Designing a nanobody against the phosphohistidine phosphatase SixA

A helical phenylalanine stands out at this site on SixA from Geovibrionaceae, among aliphatic side chains, acidic residues and a glycine-serine-serine loop. None of these nanobodies has been made or assayed, so structures and outcomes alike are predictions.

Target sequence: MEKTGGKSLFNVRINQVNVMRQYFIRHAHAQERHEWEEDDMLRPLTAEGKRRMELAARRYFSMYPAPYHVVTSEAVRAMQTAEIVCGVTKGELVREPLLNPGADIACWLEAVKKLPGNTTTAFVGHEPDMTDFLSFYMAGSSMEIVLKKGSICHLENRHLVNLVQQKLLTD

Starting nanobody: EVQLVESGGGLVQAGESLRLSCAASGSLDNVLAVGWYRQPPGKQREGVAAITKSGTTAYAESVKGRFAISKANAKNTVYLQMNSLRPEDTAVYYCKVFGRRYDYWGQGTQVTVSS

Numbering runs sequentially along each chain, with no antibody scheme. Each step edits the baseline, meaning the best design so far. At the start, the binder's CDR1 touches target Ile105 and Asp132, CDR2 meets Asp104 and Ala106, and CDR3 spans Asp132, Phe136 and the loop from Gly140 to Glu144.

Problem 1. Characterise the effect of Arg100His, in CDR3, on binding.

Solution. Unfavourable: predicted binding suffers. Arg100 lies against target Asp132 and forms a salt bridge with it, whereas the variant cannot be placed reliably. Histidine, shorter and mostly neutral, probably cannot sustain that pairing. Arg100 stays.

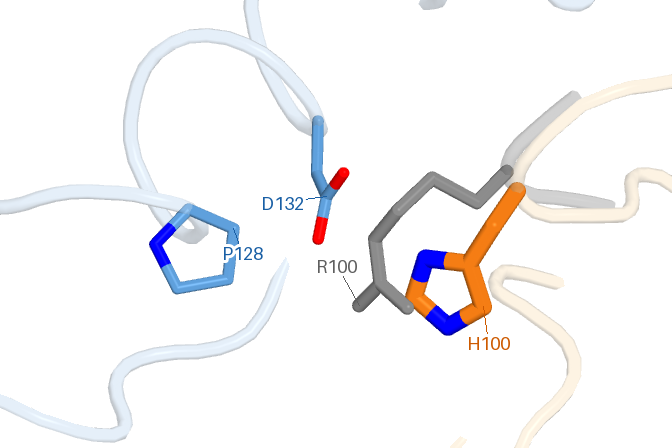
Arg100His laid onto the baseline pose near target Pro128 and Asp132, with the old side chain gray, the new one orange and target residues blue. Each close-up shows one of several predicted models, with close polar atoms joined by dashes; the text follows the consensus of the predictions, so the two can differ.

Problem 2. Do Ser54Asp and Thr56Val together, in CDR2, weaken or strengthen the association?

Solution. They weaken it in the model and are dropped. Ser54 hydrogen-bonds to target Asp104, and Thr56 rests on Ala106; the variant's pose is uncertain. An aspartate facing Asp104 may be repelled, but neither edit is tested alone.

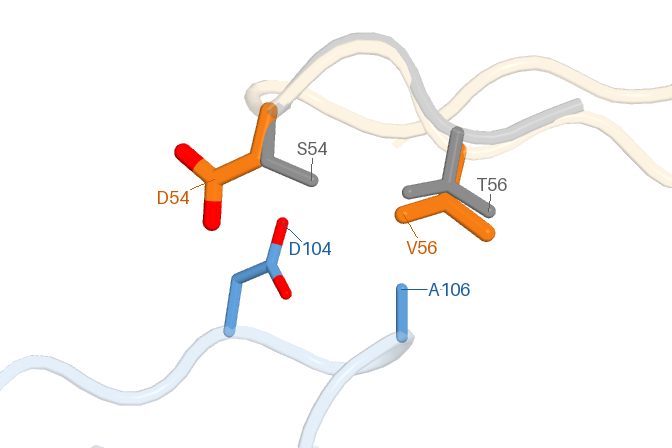
Ser54Asp and Thr56Val laid onto the baseline pose, beside target Asp104 and Ala106.

Problem 3. How would Ala33Leu, in CDR1, change the interaction?

Solution. It is predicted to strengthen it. Alanine makes no lasting contact, while leucine reaches target Phe136, plausibly burying more of the nonpolar ring. Elsewhere, binder Arg100 gains packing against target Pro128, and Ser54 loses its backbone hydrogen bond to target Asp104. Leu33 joins the baseline.

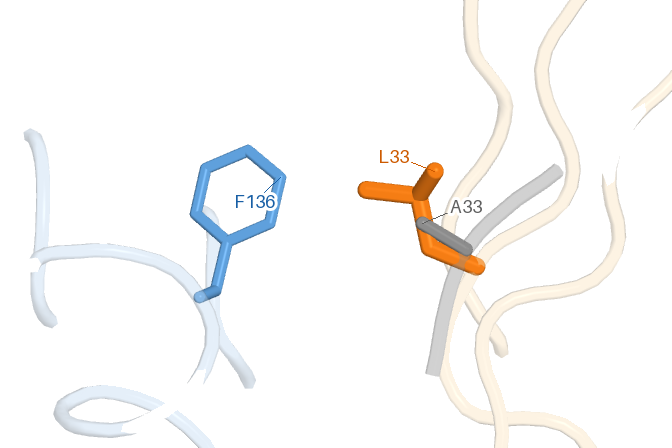
Ala33Leu beside target Phe136.

Problem 4. If we make Phe98Ser, in CDR3, do we lose affinity?

Solution. Yes, predicted affinity falls sharply. Phe98 nestles against target Ile105, Ser135, Phe136 and Gly140 through Ser142. With serine, no dependable pose emerges, perhaps because so short a side chain leaves this space empty. Phe98 stays.

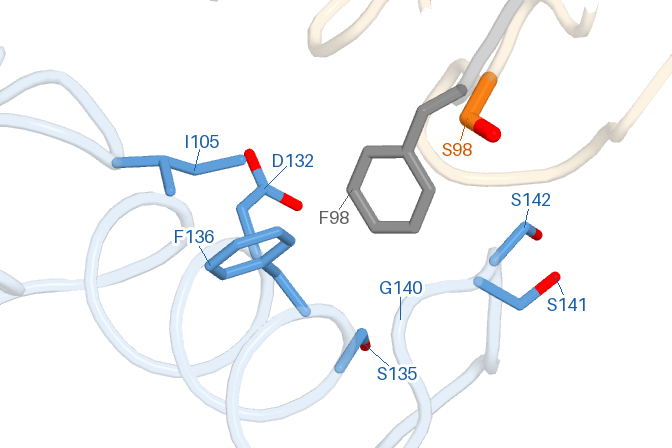
Phe98Ser with target Ile105, Phe136 and their neighbours.

Problem 5. Would Arg101Tyr, in CDR3, bind more weakly than the baseline, or more strongly?

Solution. Much more weakly, by prediction. Arg101 packs and forms a salt bridge with target Glu144, and the variant has no convincing placement. Lost charge, the bulky ring or both could be responsible. The edit is discarded.

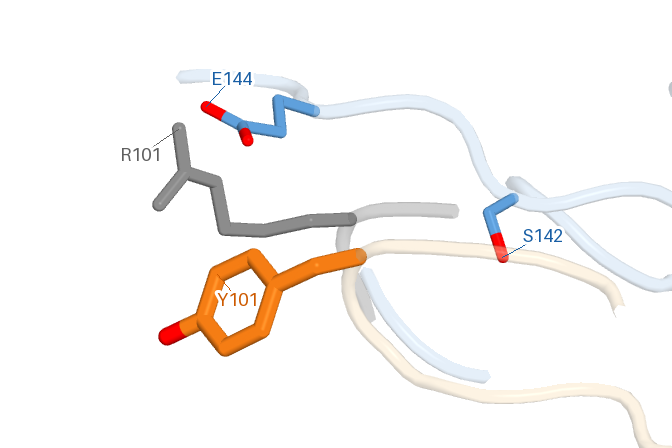
Arg101Tyr near target Ser142 and Glu144.

Problem 6. Quick check on Asp29Pro in CDR1 with Arg101His: gain, loss or wash?

Solution. A predicted gain, and both edits carry forward. Position 29 has no persistent contact before or after. His101 still touches target Glu144, with a hydrogen bond replacing the salt bridge, so a full charge appears dispensable here. Binder Thr52 gains packing on target Ala106. Target Ser142 acquires a backbone hydrogen bond from binder Arg100, while losing Phe98 packing and hydrogen bonds with Gly99 and Asp103. Neither edit can be credited separately.

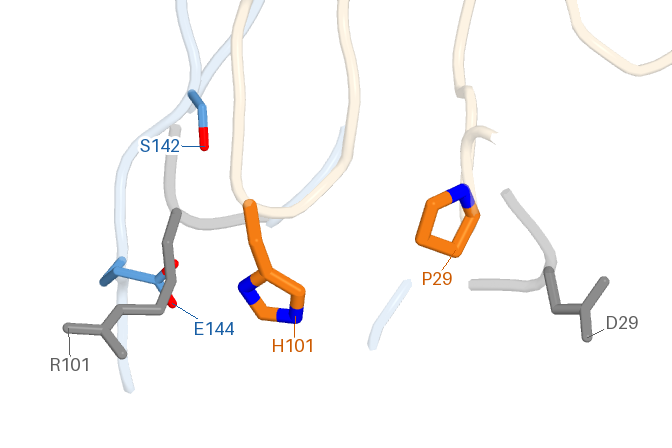
Arg101His and Asp29Pro, with target Ser142 and Glu144.

Problem 7. Characterise the combined effect of Leu33Phe in CDR1 and Asp103Ser in CDR3.

Solution. Very unfavourable: computed binding suffers greatly, and both are dropped. Leu33 contacts target Phe136, while Asp103 packs and hydrogen-bonds along target Ser141 and Ser142. The variant finds no reliable pose. The ring may crowd Phe136, or serine may loosen the hold on the loop.

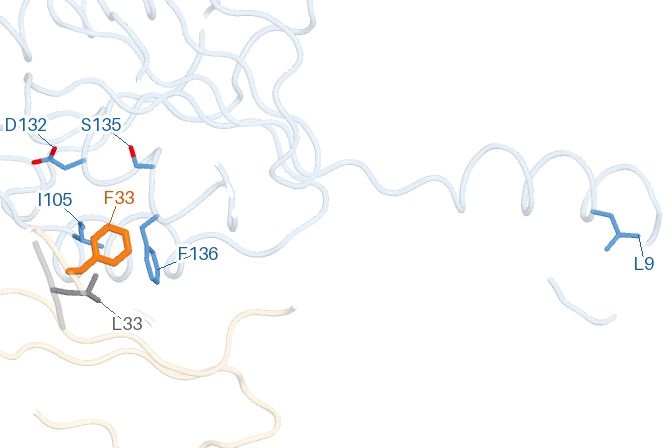
Leu33Phe with target Leu9, Ile105, Asp132, Ser135 and Phe136.

Problem 8. Does Ala58Ile, in CDR2, weaken or strengthen the association?

Solution. It strengthens the modelled association. Alanine has no stable contact, but isoleucine meets target Ala106 and Leu109. This added hydrophobic packing seems to outweigh the loss of binder Asp103's hydrogen bond to target Ser141. Ile58 is kept.

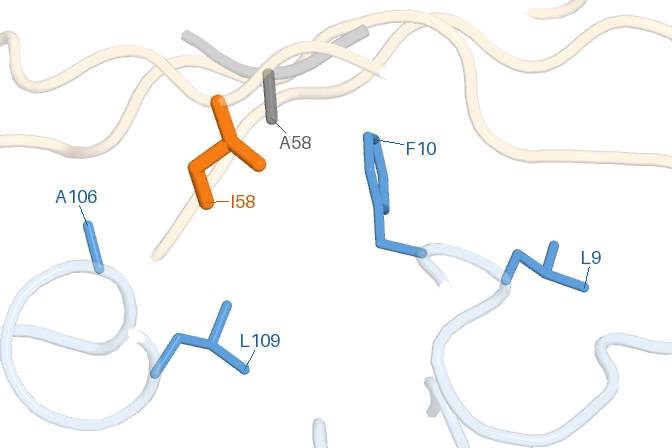
Ala58Ile with target Leu9, Phe10, Ala106 and Leu109.

Problem 9. How would Phe98Leu change the interaction?

Solution. It is expected to change little. Leucine retains target Phe136, Ser141 and Ser142 but gives up Ile105, Ser135 and Gly140. At target Ser142, binder Asp103 gains a hydrogen bond and Arg100 loses its backbone one. An aromatic ring appears optional, though the baseline keeps Phe98.

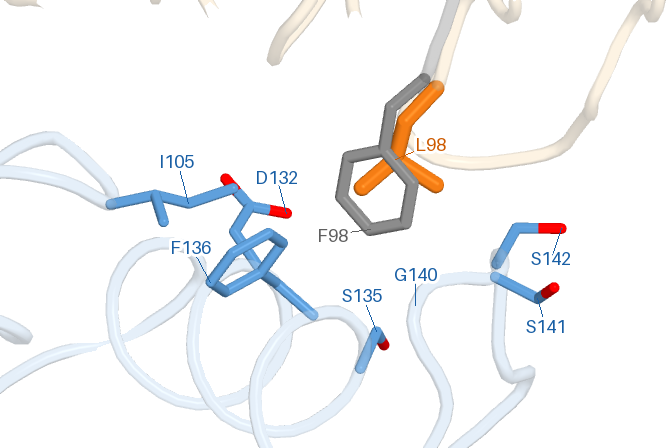
Phe98Leu among target residues including Phe136, Ser141 and Ser142.

Problem 10. If we make Ser54Arg and Ile58Trp, do we lose affinity?

Solution. Yes, computed affinity drops steeply. Arg54 trades serine's hydrogen bond to target Asp104 for packing there and a bond to the target Gly102 backbone. Trp58 loses isoleucine's hold on target Ala106 and Leu109, and binder Leu33 leaves target Phe136. Tryptophan may be too large, but the paired edits obscure the cause. Neither is kept.

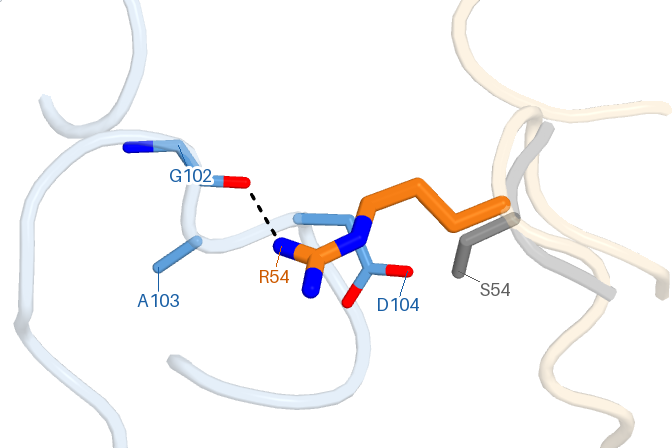
Ser54Arg beside target Gly102, Ala103 and Asp104.

Problem 11. Would Phe98Val bind more weakly than the baseline, or more strongly?

Solution. More weakly, the prediction says. Of phenylalanine's broad footprint, only target Ser141 remains. Valine branches close to the backbone and probably lacks leucine's reach. Phe98 stays.

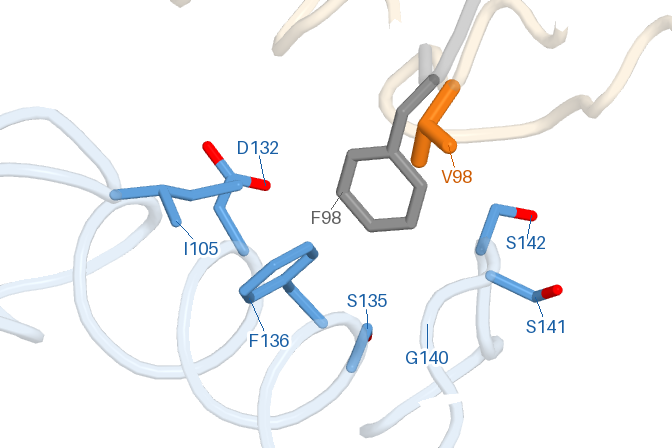
Phe98Val with target Ile105, Phe136, Ser141 and nearby residues.

Problem 12. Quick check on Thr56Asn: gain, loss or wash?

Solution. A gain in predicted binding. Threonine rests on target Ala106, whereas asparagine packs against Asp104 and hydrogen-bonds to it, as binder Ser54 loses its own bond there. The amide may be a better-placed donor for this carboxylate. Asn56 enters the baseline.

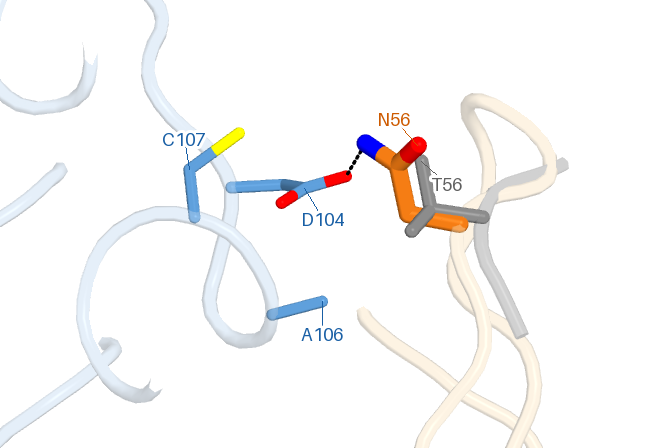
Thr56Asn with target Asp104, Ala106 and Cys107.

Problem 13. Characterise the effect of Arg100Asn on binding.

Solution. Strongly unfavourable in the model. Arg100 provides packing on target Pro128, the Asp132 salt bridge and a backbone hydrogen bond to Ser142; the variant cannot be positioned with confidence. As with histidine, lost length and charge are the likely cause. Arg100 stays.

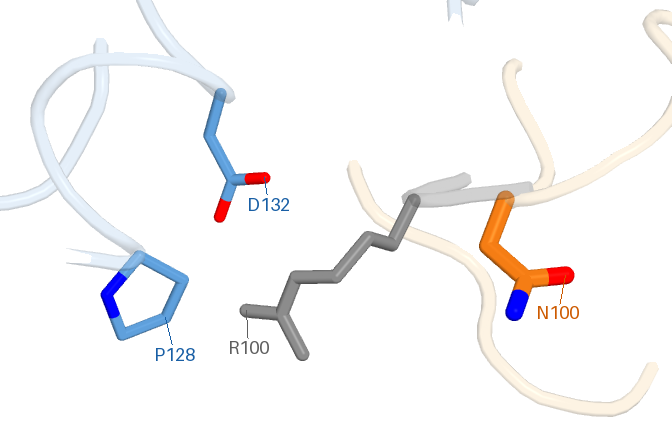
Arg100Asn near target Pro128 and Asp132.

Problem 14. Does Phe98Met weaken or strengthen the association?

Solution. Neither, to judge by the prediction. Flexible methionine covers much of the ring's territory, keeping target Ile105, Ser135, Phe136 and Ser141, though not Gly140 or Ser142. Hydrogen bonds to Ser142 shift as they do with leucine, and binder Thr52 loses contact with target Ala106. The baseline is unchanged.

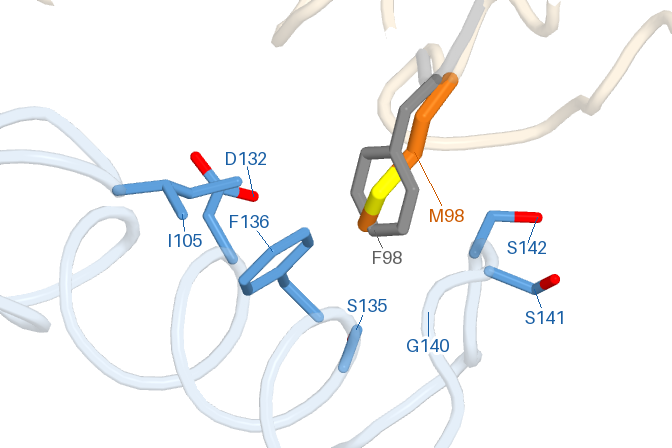
Phe98Met among target residues including Ile105, Ser135 and Phe136.

Problem 15. How would Phe98Asn change the interaction?

Solution. Predicted binding stays about the same. Asparagine gives up the ring's packing but hydrogen-bonds to the target Gly140 backbone. Binder Asp103 gains a hydrogen bond to target Ser142, while Arg100 and Tyr102 lose their backbone bonds to it. The new bonds may compensate, but the contacts do not fully explain the tolerance. Phe98 stays.

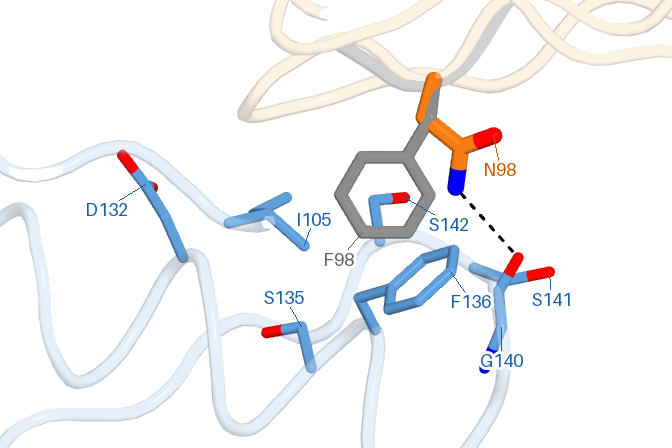
Phe98Asn with target Phe136, Gly140 and surrounding residues.

The best design comes from step 12 and carries Asp29Pro, Ala33Leu, Thr56Asn, Ala58Ile and Arg101His. It is predicted to bind far better than the start, with a confidently modelled interface.

Final nanobody: EVQLVESGGGLVQAGESLRLSCAASGSLPNVLLVGWYRQPPGKQREGVAAITKSGNTIYAESVKGRFAISKANAKNTVYLQMNSLRPEDTAVYYCKVFGRHYDYWGQGTQVTVSS

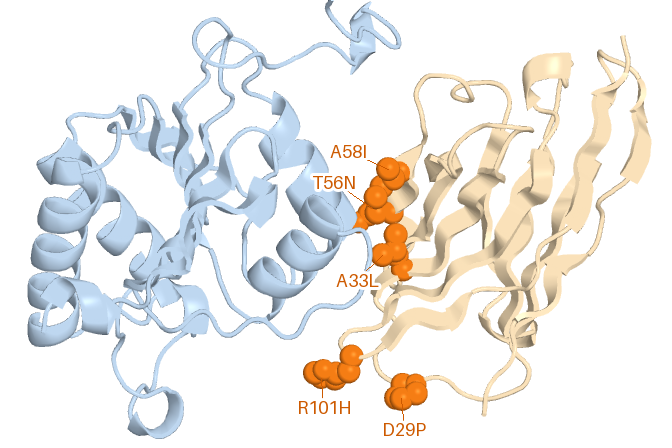
The final complex, with the target pale blue, the binder pale orange and side chains that differ from the start as orange spheres.

Against this target, the predictions favour medium-sized aliphatic side chains facing the helices: binder Leu33 on target Phe136, and Ile58 on Ala106, Leu109 and Phe136. They also favour a suitable partner for each acidic target residue: arginine at binder position 100 for Asp132, Thr52 and Asn56 as hydrogen-bond donors for Asp104, and histidine or arginine at 101 for Glu144. Binder Lys96, Tyr102 and Asp103 hold the target's glycine-serine-serine loop through hydrogen bonds.

Binder position 98 seems to need reach more than aromaticity, since phenylalanine, leucine, methionine and asparagine fare similarly, while shorter valine and especially serine fall behind. The predictions also argue against histidine or asparagine at 100 and tyrosine at 101. Large aromatics at 33 or 58, charged residues at 54, valine at 56 and serine at 103 deserve caution, although the evidence against them comes only from paired edits.